Target, a Nudix hydrolase domain-containing protein from Actinomycetes (possibly a single domain of it): MTPPIRLRAAAYVIRRGPAPALLVFDHVGMPEAGTQVPAGGIRPGEPPERAVVRETAEETGVTATVVRRLAVEEKPHPDTGLPRRTTFFLLHAPDETPDSWLHQVGGEDGDAGFIFACRFVPLPLDGPLADGQDAWLASADPAWATPGPPSAPAAAKCS

Starting design, an 81-residue minibinder: MSEFLRRTEEFVRENPDNLDAIMEEIKKLIREHVGDEEQMKRELAGLRELLRELFREAGFSEEEYEKFFLMVKYVMVYSFK

Modelled complex:
Amino acid sequence: MTPPIRLRAAAYVIRRGPAPALLVFDHVGMPEAGTQVPAGGIRPGEPPERAVVRETAEETGVTATVVRRLAVEEKPHPDTGLPRRTTFFLLHAPDETPDSWLHQVGGEDGDAGFIFACRFVPLPLDGPLADGQDAWLASADPAWATPGPPSAPAAAKCS
Amino acid sequence: MSEFLRRTEEFVRENPDNLDAIMEEIKKLIREHVGDEEQMKRELAGLRELLRELFREAGFSEEEYEKFFLMVKYVMVYSFK
């Protein structure tokens, strides 16, 4: 049986100000996971815009506002090979959101107990995010493209 | 005991000293035997207890177990979220 494609939403959460900054996080105690943006699965029947807001809040504590959809990426999970389709969104954080904080991932599920070190970093990034997660920043603003040649072998599509 | 947990136990008992191989086998077993998020949650709960006992029997420290399980949790959770 072919496993169903996992539908996900990922968030470029921007805190506005003198210079825009991107919300990223690292897993406390697991540097191997690399620096990431908020993302997670879309529930059956859930609009992707609701999913990305929900996942951002669960993973970082930030209640962000969706600005627009940026891209749709089909790329297998890097560890298990399970098929995934991820919709990337541009969001805004509240202006008062702290520069950095620790967040214990919310929810009652298996992800309880992860601790994320959340922070805002300047754009453009000084290096790539894990699993090519920065690939679509240029779709939000060409000036936000990560310097250097990212390698993203999966076919990418804008919606 | 689920097929996922049974296969995991079998592999760990056959390969008790090789954490890299155990992790790679767990990744394969997730792909082959874990079908949705609700099953993932049940399997993760069972796996936590199973690996704790197996690692203790194999002589790993609690710290080594906790670090390994954190990565397993990461892989399992984010394969389905």

The site combines a largely nonpolar patch around target M30 and F114, a loop from target H77 to L82, an acidic loop bearing target D109 and D111, and a strand carrying target R6 and R8. Binder helix 4 and the terminal K81 make most of the contacts, with support from helices 2 and 3. All structures and binding effects described here come from computation, and none has been measured. Each variant is built on and compared with the reference, the best design up to that point. Residues belong to the binder unless identified as the target's.

I30V/F60K is predicted to be neutral. In helix 2, the shorter valine still rests against target T80, while loop position 60 has no lasting target contact with either side chain. The interface appears to tolerate the trimming, and the starting design remains the reference.

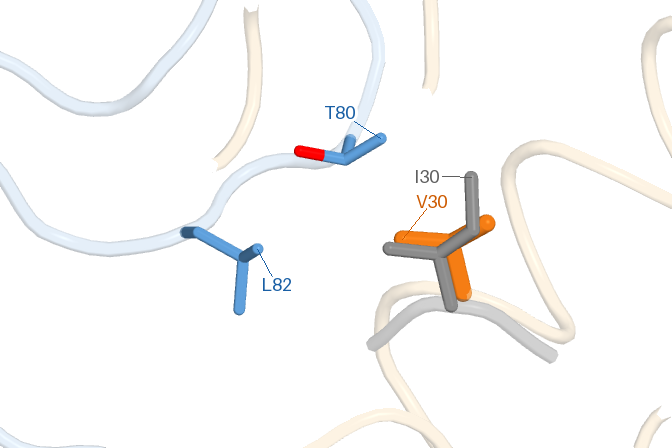
I30V beside target T80 and L82, with the old side chain in gray, the new one in orange and target residues in blue. Dashes in these pictures mark polar contacts in a single prediction; the text follows the consensus of the predictions, so the two can differ.

K67N/S79F is computed to be unfavorable. Both positions lie in helix 4, but only 79 engages the target. Phenylalanine trades the serine hydrogen bond to target T80 for packing against target D79 and T80 and a backbone hydrogen bond to target H77. The binder shifts, and K27 loses its salt bridge to target D79, suggesting that the ring is too bulky for the original arrangement.

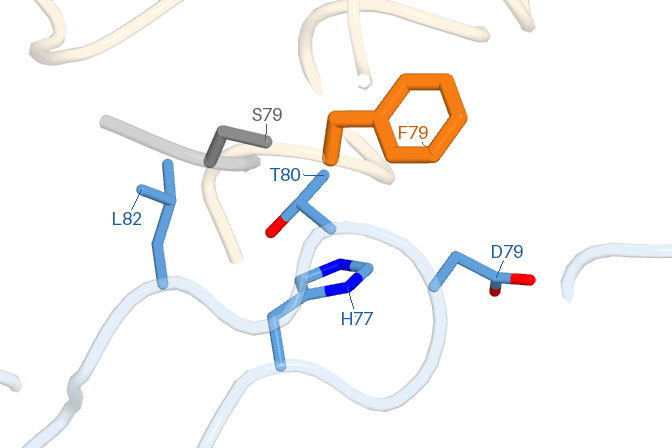
S79F with target H77, D79, T80 and L82.

K41Y/K67R comes out level in the prediction and is not retained. In helix 3, Y41 keeps the lysine's contact with target D109 and adds packing and a hydrogen bond to the backbone of target G110. Position 67 stays uninvolved. V77 loses contact with target D111, which may offset the gain.

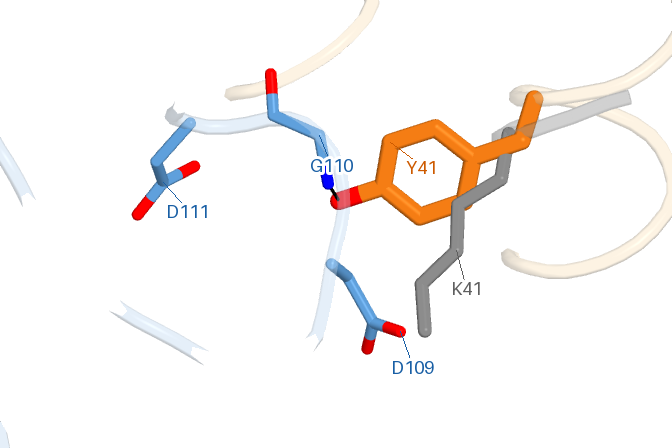
K41Y with target D109, G110 and D111.

L44Q/F80W is predicted to impair binding. L44 in helix 3 only grazes target G110, whereas glutamine hydrogen-bonds to its backbone. In helix 4, W80 stays against target L82 but meets target R6 through a backbone hydrogen bond instead of packing, and K41 parts from target D109. The new polar contacts may not repay the lost packing.

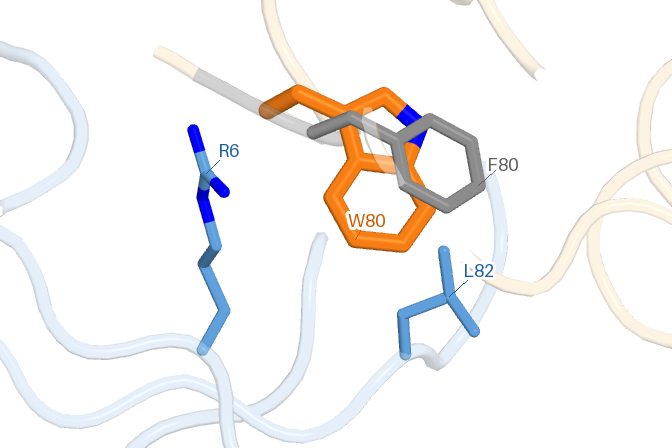
F80W with target R6 and L82.

A45K/Y78H is computed to be strongly favorable and becomes the reference. In helix 4, Y78 leans on target F114, whereas histidine hydrogen-bonds to target Q36 and H77 and rests against the latter. K73 also gains a hydrogen bond to the backbone of target G113. K45 in helix 3 only brushes target D109 and D111, so a better polar fit at 78 is the likelier explanation, although the replacements are not tested separately.

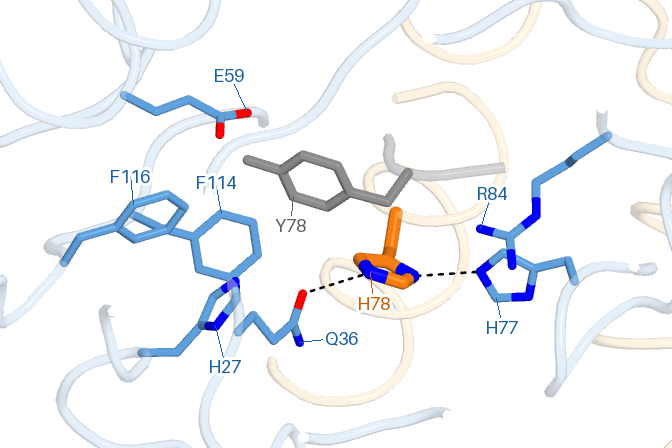
Y78H among target residues including Q36, H77 and F114.

L70E/S79Y is expected to reduce affinity sharply. L70 in helix 4 lies against target M30, while glutamate scarcely reaches that patch and brings a charge poorly suited to it. Y79 touches target T80 without the serine's hydrogen bond. The K27 salt bridge is lost, as with the earlier aromatic residue at 79, and so is the bond from H78 to target Q36.

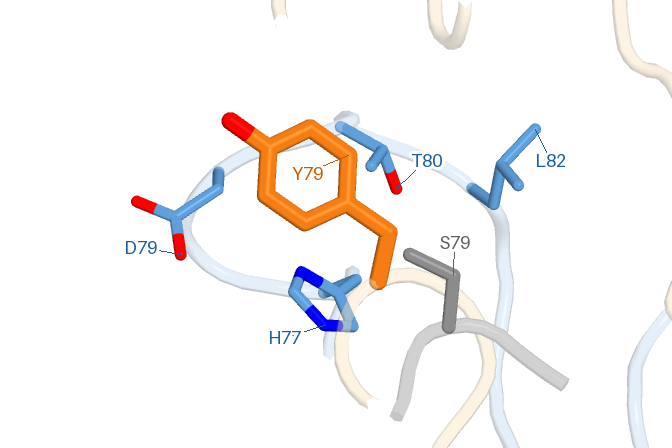
S79Y with target H77, D79, T80 and L82.

L70M/H78S comes out ahead in the prediction, and both replacements carry forward. Flexible and nonpolar, M70 reaches target F114 as well as target M30. S78 preserves the hydrogen bond to target H77 but gives up the one to target Q36. Broader hydrophobic contact may outweigh that loss, or the smaller serine may itself fit better.

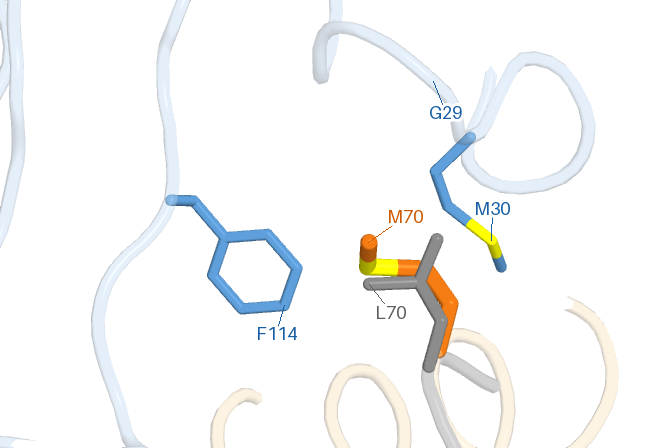
L70M with target G29, M30 and F114.

V75N/F80T is predicted to be strongly deleterious. In helix 4, asparagine retains little of the valine's contact with target D79. Threonine keeps the backbone hydrogen bond that F80 now makes to target R6 but no longer covers target L82. Both changes remove nonpolar surface, the probable source of the penalty.

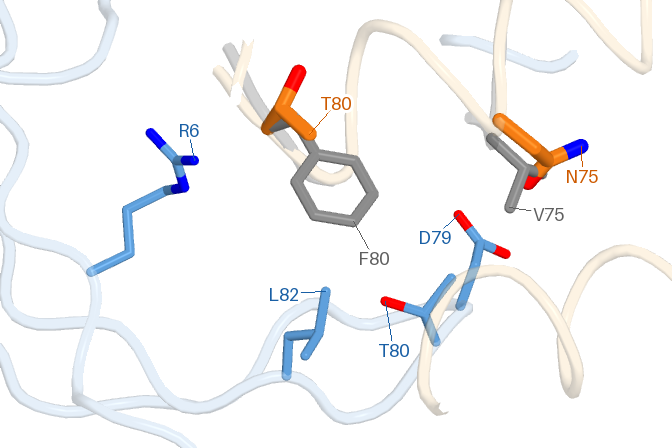
V75N/F80T with target R6, D79, T80 and L82.

K73Y/S78R falls far behind in the prediction. K73 in helix 4 hydrogen-bonds to the backbone of target D111 and G113, a role well suited to an ammonium group, whereas tyrosine offers only packing. R78 exchanges the bond to target H77 for a salt bridge with target E59, which apparently cannot make up for the combined losses.

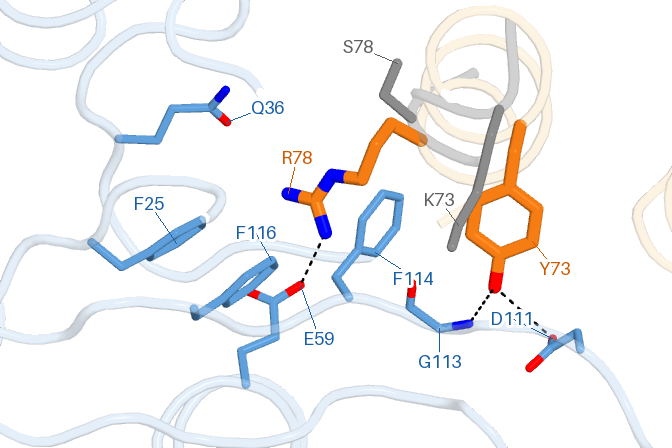
K73Y/S78R among target residues including E59, D111, G113 and F114.

For K27A/K73R, the computed effect is unfavorable. Alanine in helix 2 touches target T80 but cannot pair with the charge of target D79. R73 forms a salt bridge with target D111 at the expense of the lysine's bonds to the loop backbone. Either loss could be responsible, and conserving charge at 73 does not conserve its contacts.

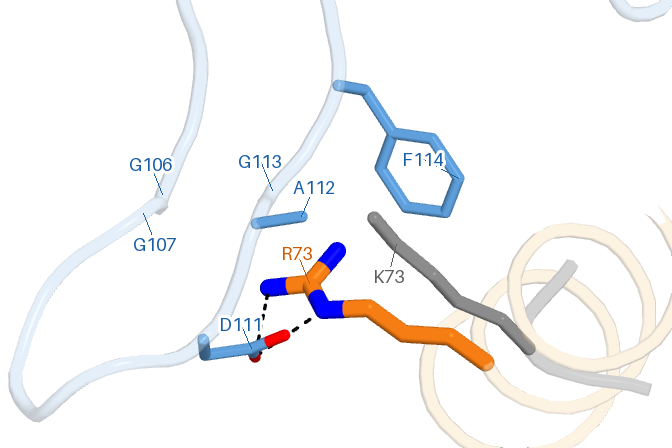
K73R beside target residues including D111, A112, G113 and F114.

E37H/F80I is expected to reduce affinity. In helix 3, E37 barely reaches target R6, while histidine contacts target E108 and hydrogen-bonds to target D109. I80 lies against target R6 but loses both the backbone bond to it and the contact with target L82. The R48 salt bridge to target D111 also disappears, and together these losses seem to outweigh the gains.

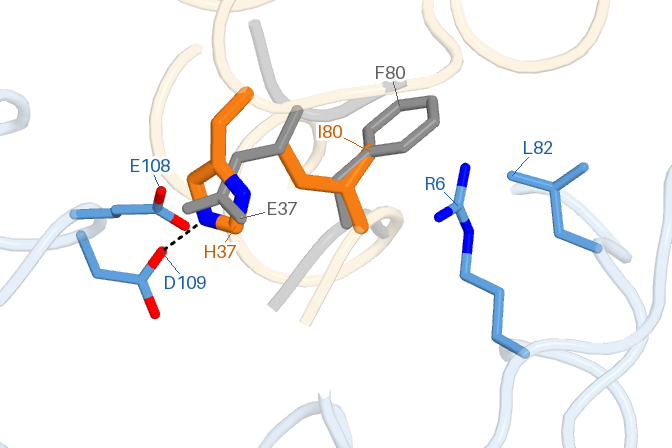
E37H/F80I with target R6, L82, E108 and D109.

S79D/K81T is predicted to impair binding severely. D79 gains a salt bridge with target R6 but forfeits the hydrogen bond to target T80. In the reference, K81 pairs with target E59 and makes hydrogen bonds to target R6 and A39. The short, uncharged threonine only skims this region, probably leaving the terminus poorly anchored.

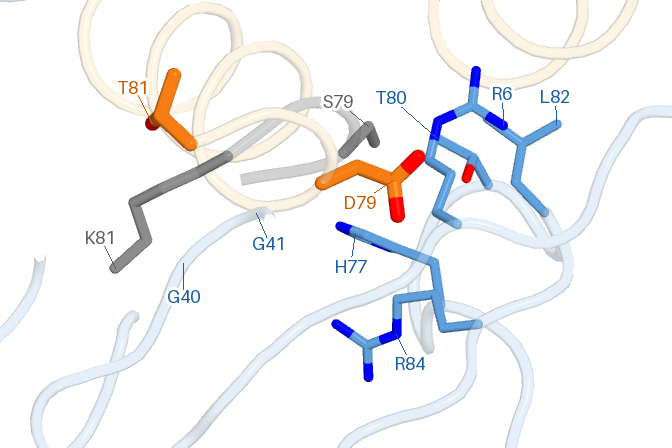
S79D/K81T among target residues including R6, G40, G41, H77 and T80.

R31Y is predicted to be beneficial and gives the new reference. The helix 2 arginine hydrogen-bonds to the backbone of target T80, whereas tyrosine lies across target P3, G81 and L82. K81 also regains a backbone hydrogen bond to target R8. This single replacement suggests that the largely nonpolar surface suits a ring better than a charged chain.

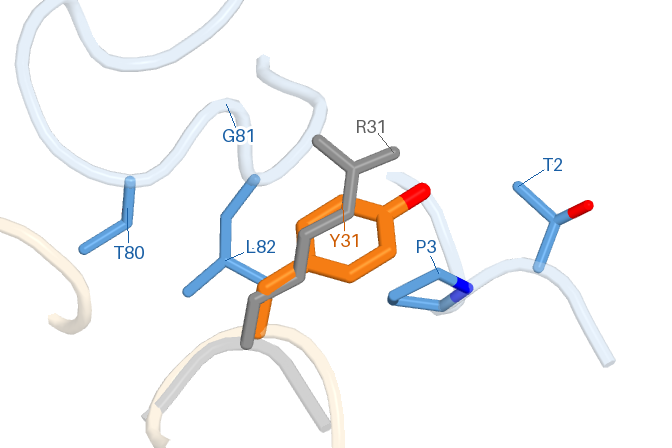
R31Y with target T2, P3, T80, G81 and L82.

Y74D/S78L is computed to be highly unfavorable. The binder cannot be placed reliably, so its new contacts are unknown. The variant removes the helix 4 ring that sits against target H27, M30 and A33, along with the hydroxyls that bond to target Q36 and H77, plausibly undermining the center of the interface.

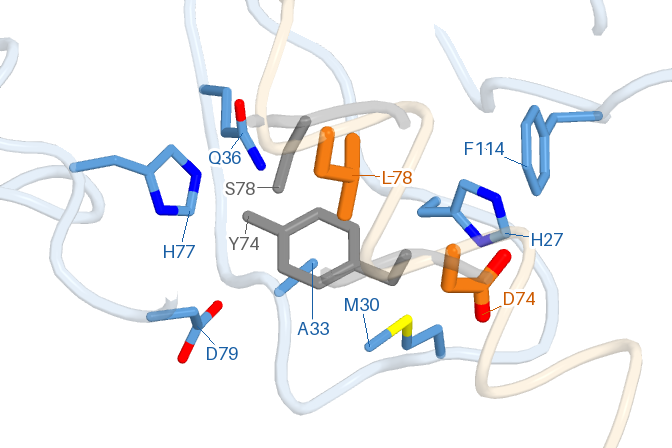
Y74D/S78L with target residues including H27, M30, Q36 and H77.

K45Q leaves predicted binding essentially unchanged, and the reference keeps K45. Either side chain makes only glancing contact with target D111, so a positive charge here appears dispensable.

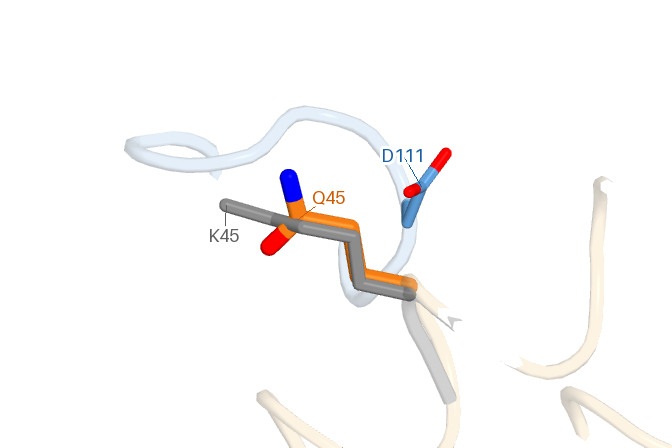
K45Q with target D111.

Y74R comes out behind in the prediction. Arginine still contacts target H27, M30 and A33, reaches target F114 and adds a salt bridge to target D79. However, the hydrogen bond to target Q36 is gone, and M71 separates from target M30 and E32. Tyrosine seems to provide both a specific polar contact and a shape that supports neighboring packing.

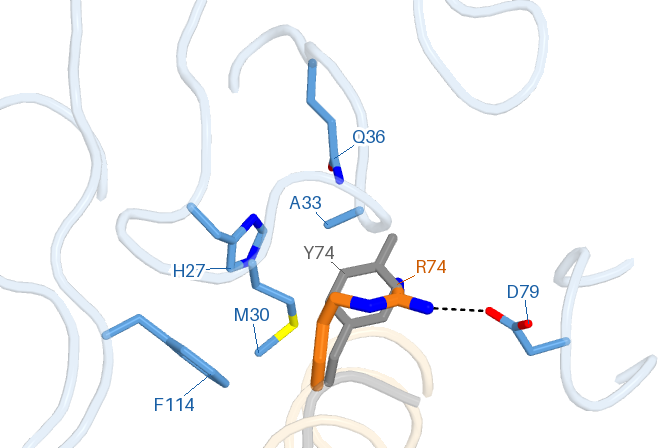
Y74R with target H27, M30, A33, Q36, D79 and F114.

K27Q/Y31V is expected to reduce affinity substantially. Q27 stays against target D79 but lacks the charge for a salt bridge. V31 touches target T80 and L82 without reaching target P3 or G81, and F80 loses its contact with target L82. Lost charge pairing and reduced coverage may both contribute.

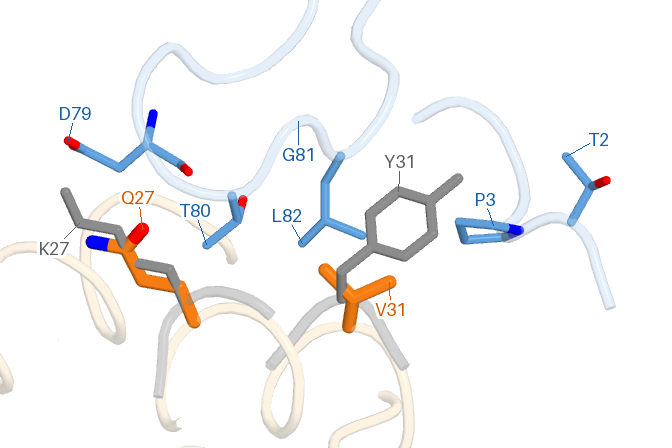
K27Q/Y31V with target residues including P3, D79, T80 and L82.

Y31K/S78R is predicted to be markedly deleterious. K31 makes no stable contact with the surface that tyrosine covers. R78 forms a salt bridge with target D79 and a backbone hydrogen bond to target H77, but the binder shifts, and I30, L44 and R48 lose contacts. As before, a new ion pair at 78 does not appear to compensate for losses elsewhere.

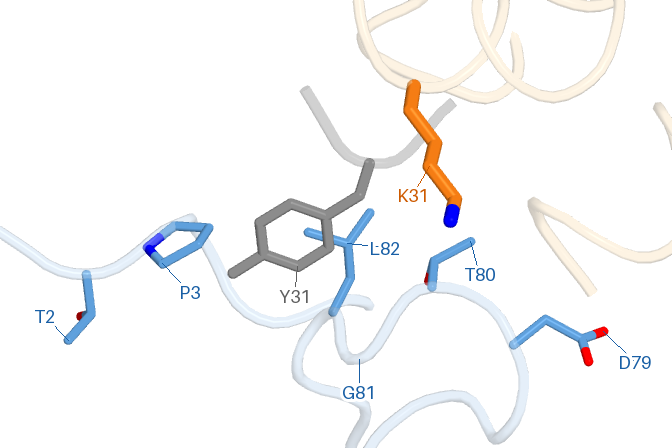
Y31K with target residues including P3, G81 and L82.

The best design overall carries R31Y/A45K/L70M/Y78S and comes out far ahead of the start in the prediction, with a confidently modelled interface: MSEFLRRTEEFVRENPDNLDAIMEEIKKLIYEHVGDEEQMKRELKGLRELLRELFREAGFSEEEYEKFFMMVKYVMVSSFK

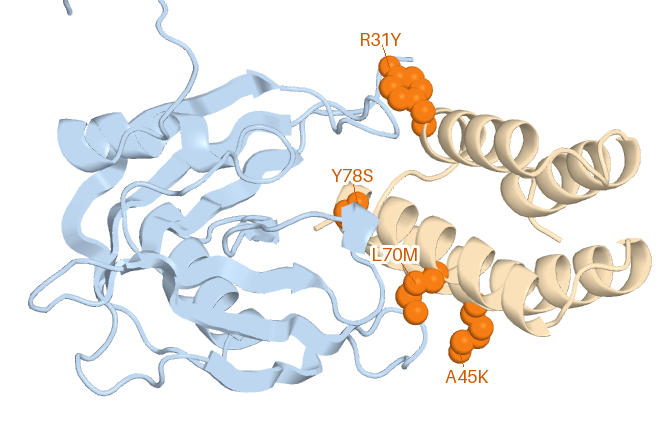
The final complex, with the target in pale blue, the binder in pale orange and side chains that differ from the start as orange spheres.

Against this target, the predictions favor a helix 4 that combines nonpolar packing with well-placed hydrogen bonds. Methionines at 70 and 71 cover target M30, valines at 75 and 77 meet target D79 and F114 respectively, and phenylalanine at 80 covers target L82. Tyrosine at 74 supplies both a ring and a bond to target Q36. Small polar residues suit 78 and 79, where serines bond to target H77 and T80. Lysine is favored at 73 for the backbone of the acidic loop, at 27 for target D79 and at 81 for target E59, while R48 pairs with target D111. Tyrosine at 31 extends the interface to target P3.

The evidence is most direct for Y31 and Y74, where single replacements isolate the effect; the other preferences are inferred from paired changes or contacts alone. Positions 41, 45, 60 and 67 appear more tolerant. The predictions disfavor variants with aromatic or acidic residues at 79, arginine or leucine at 78, charges at 31, 70 or 74, or replacement of F80 or the anchoring lysines. They also argue against adding a salt bridge at the cost of established packing and hydrogen bonds.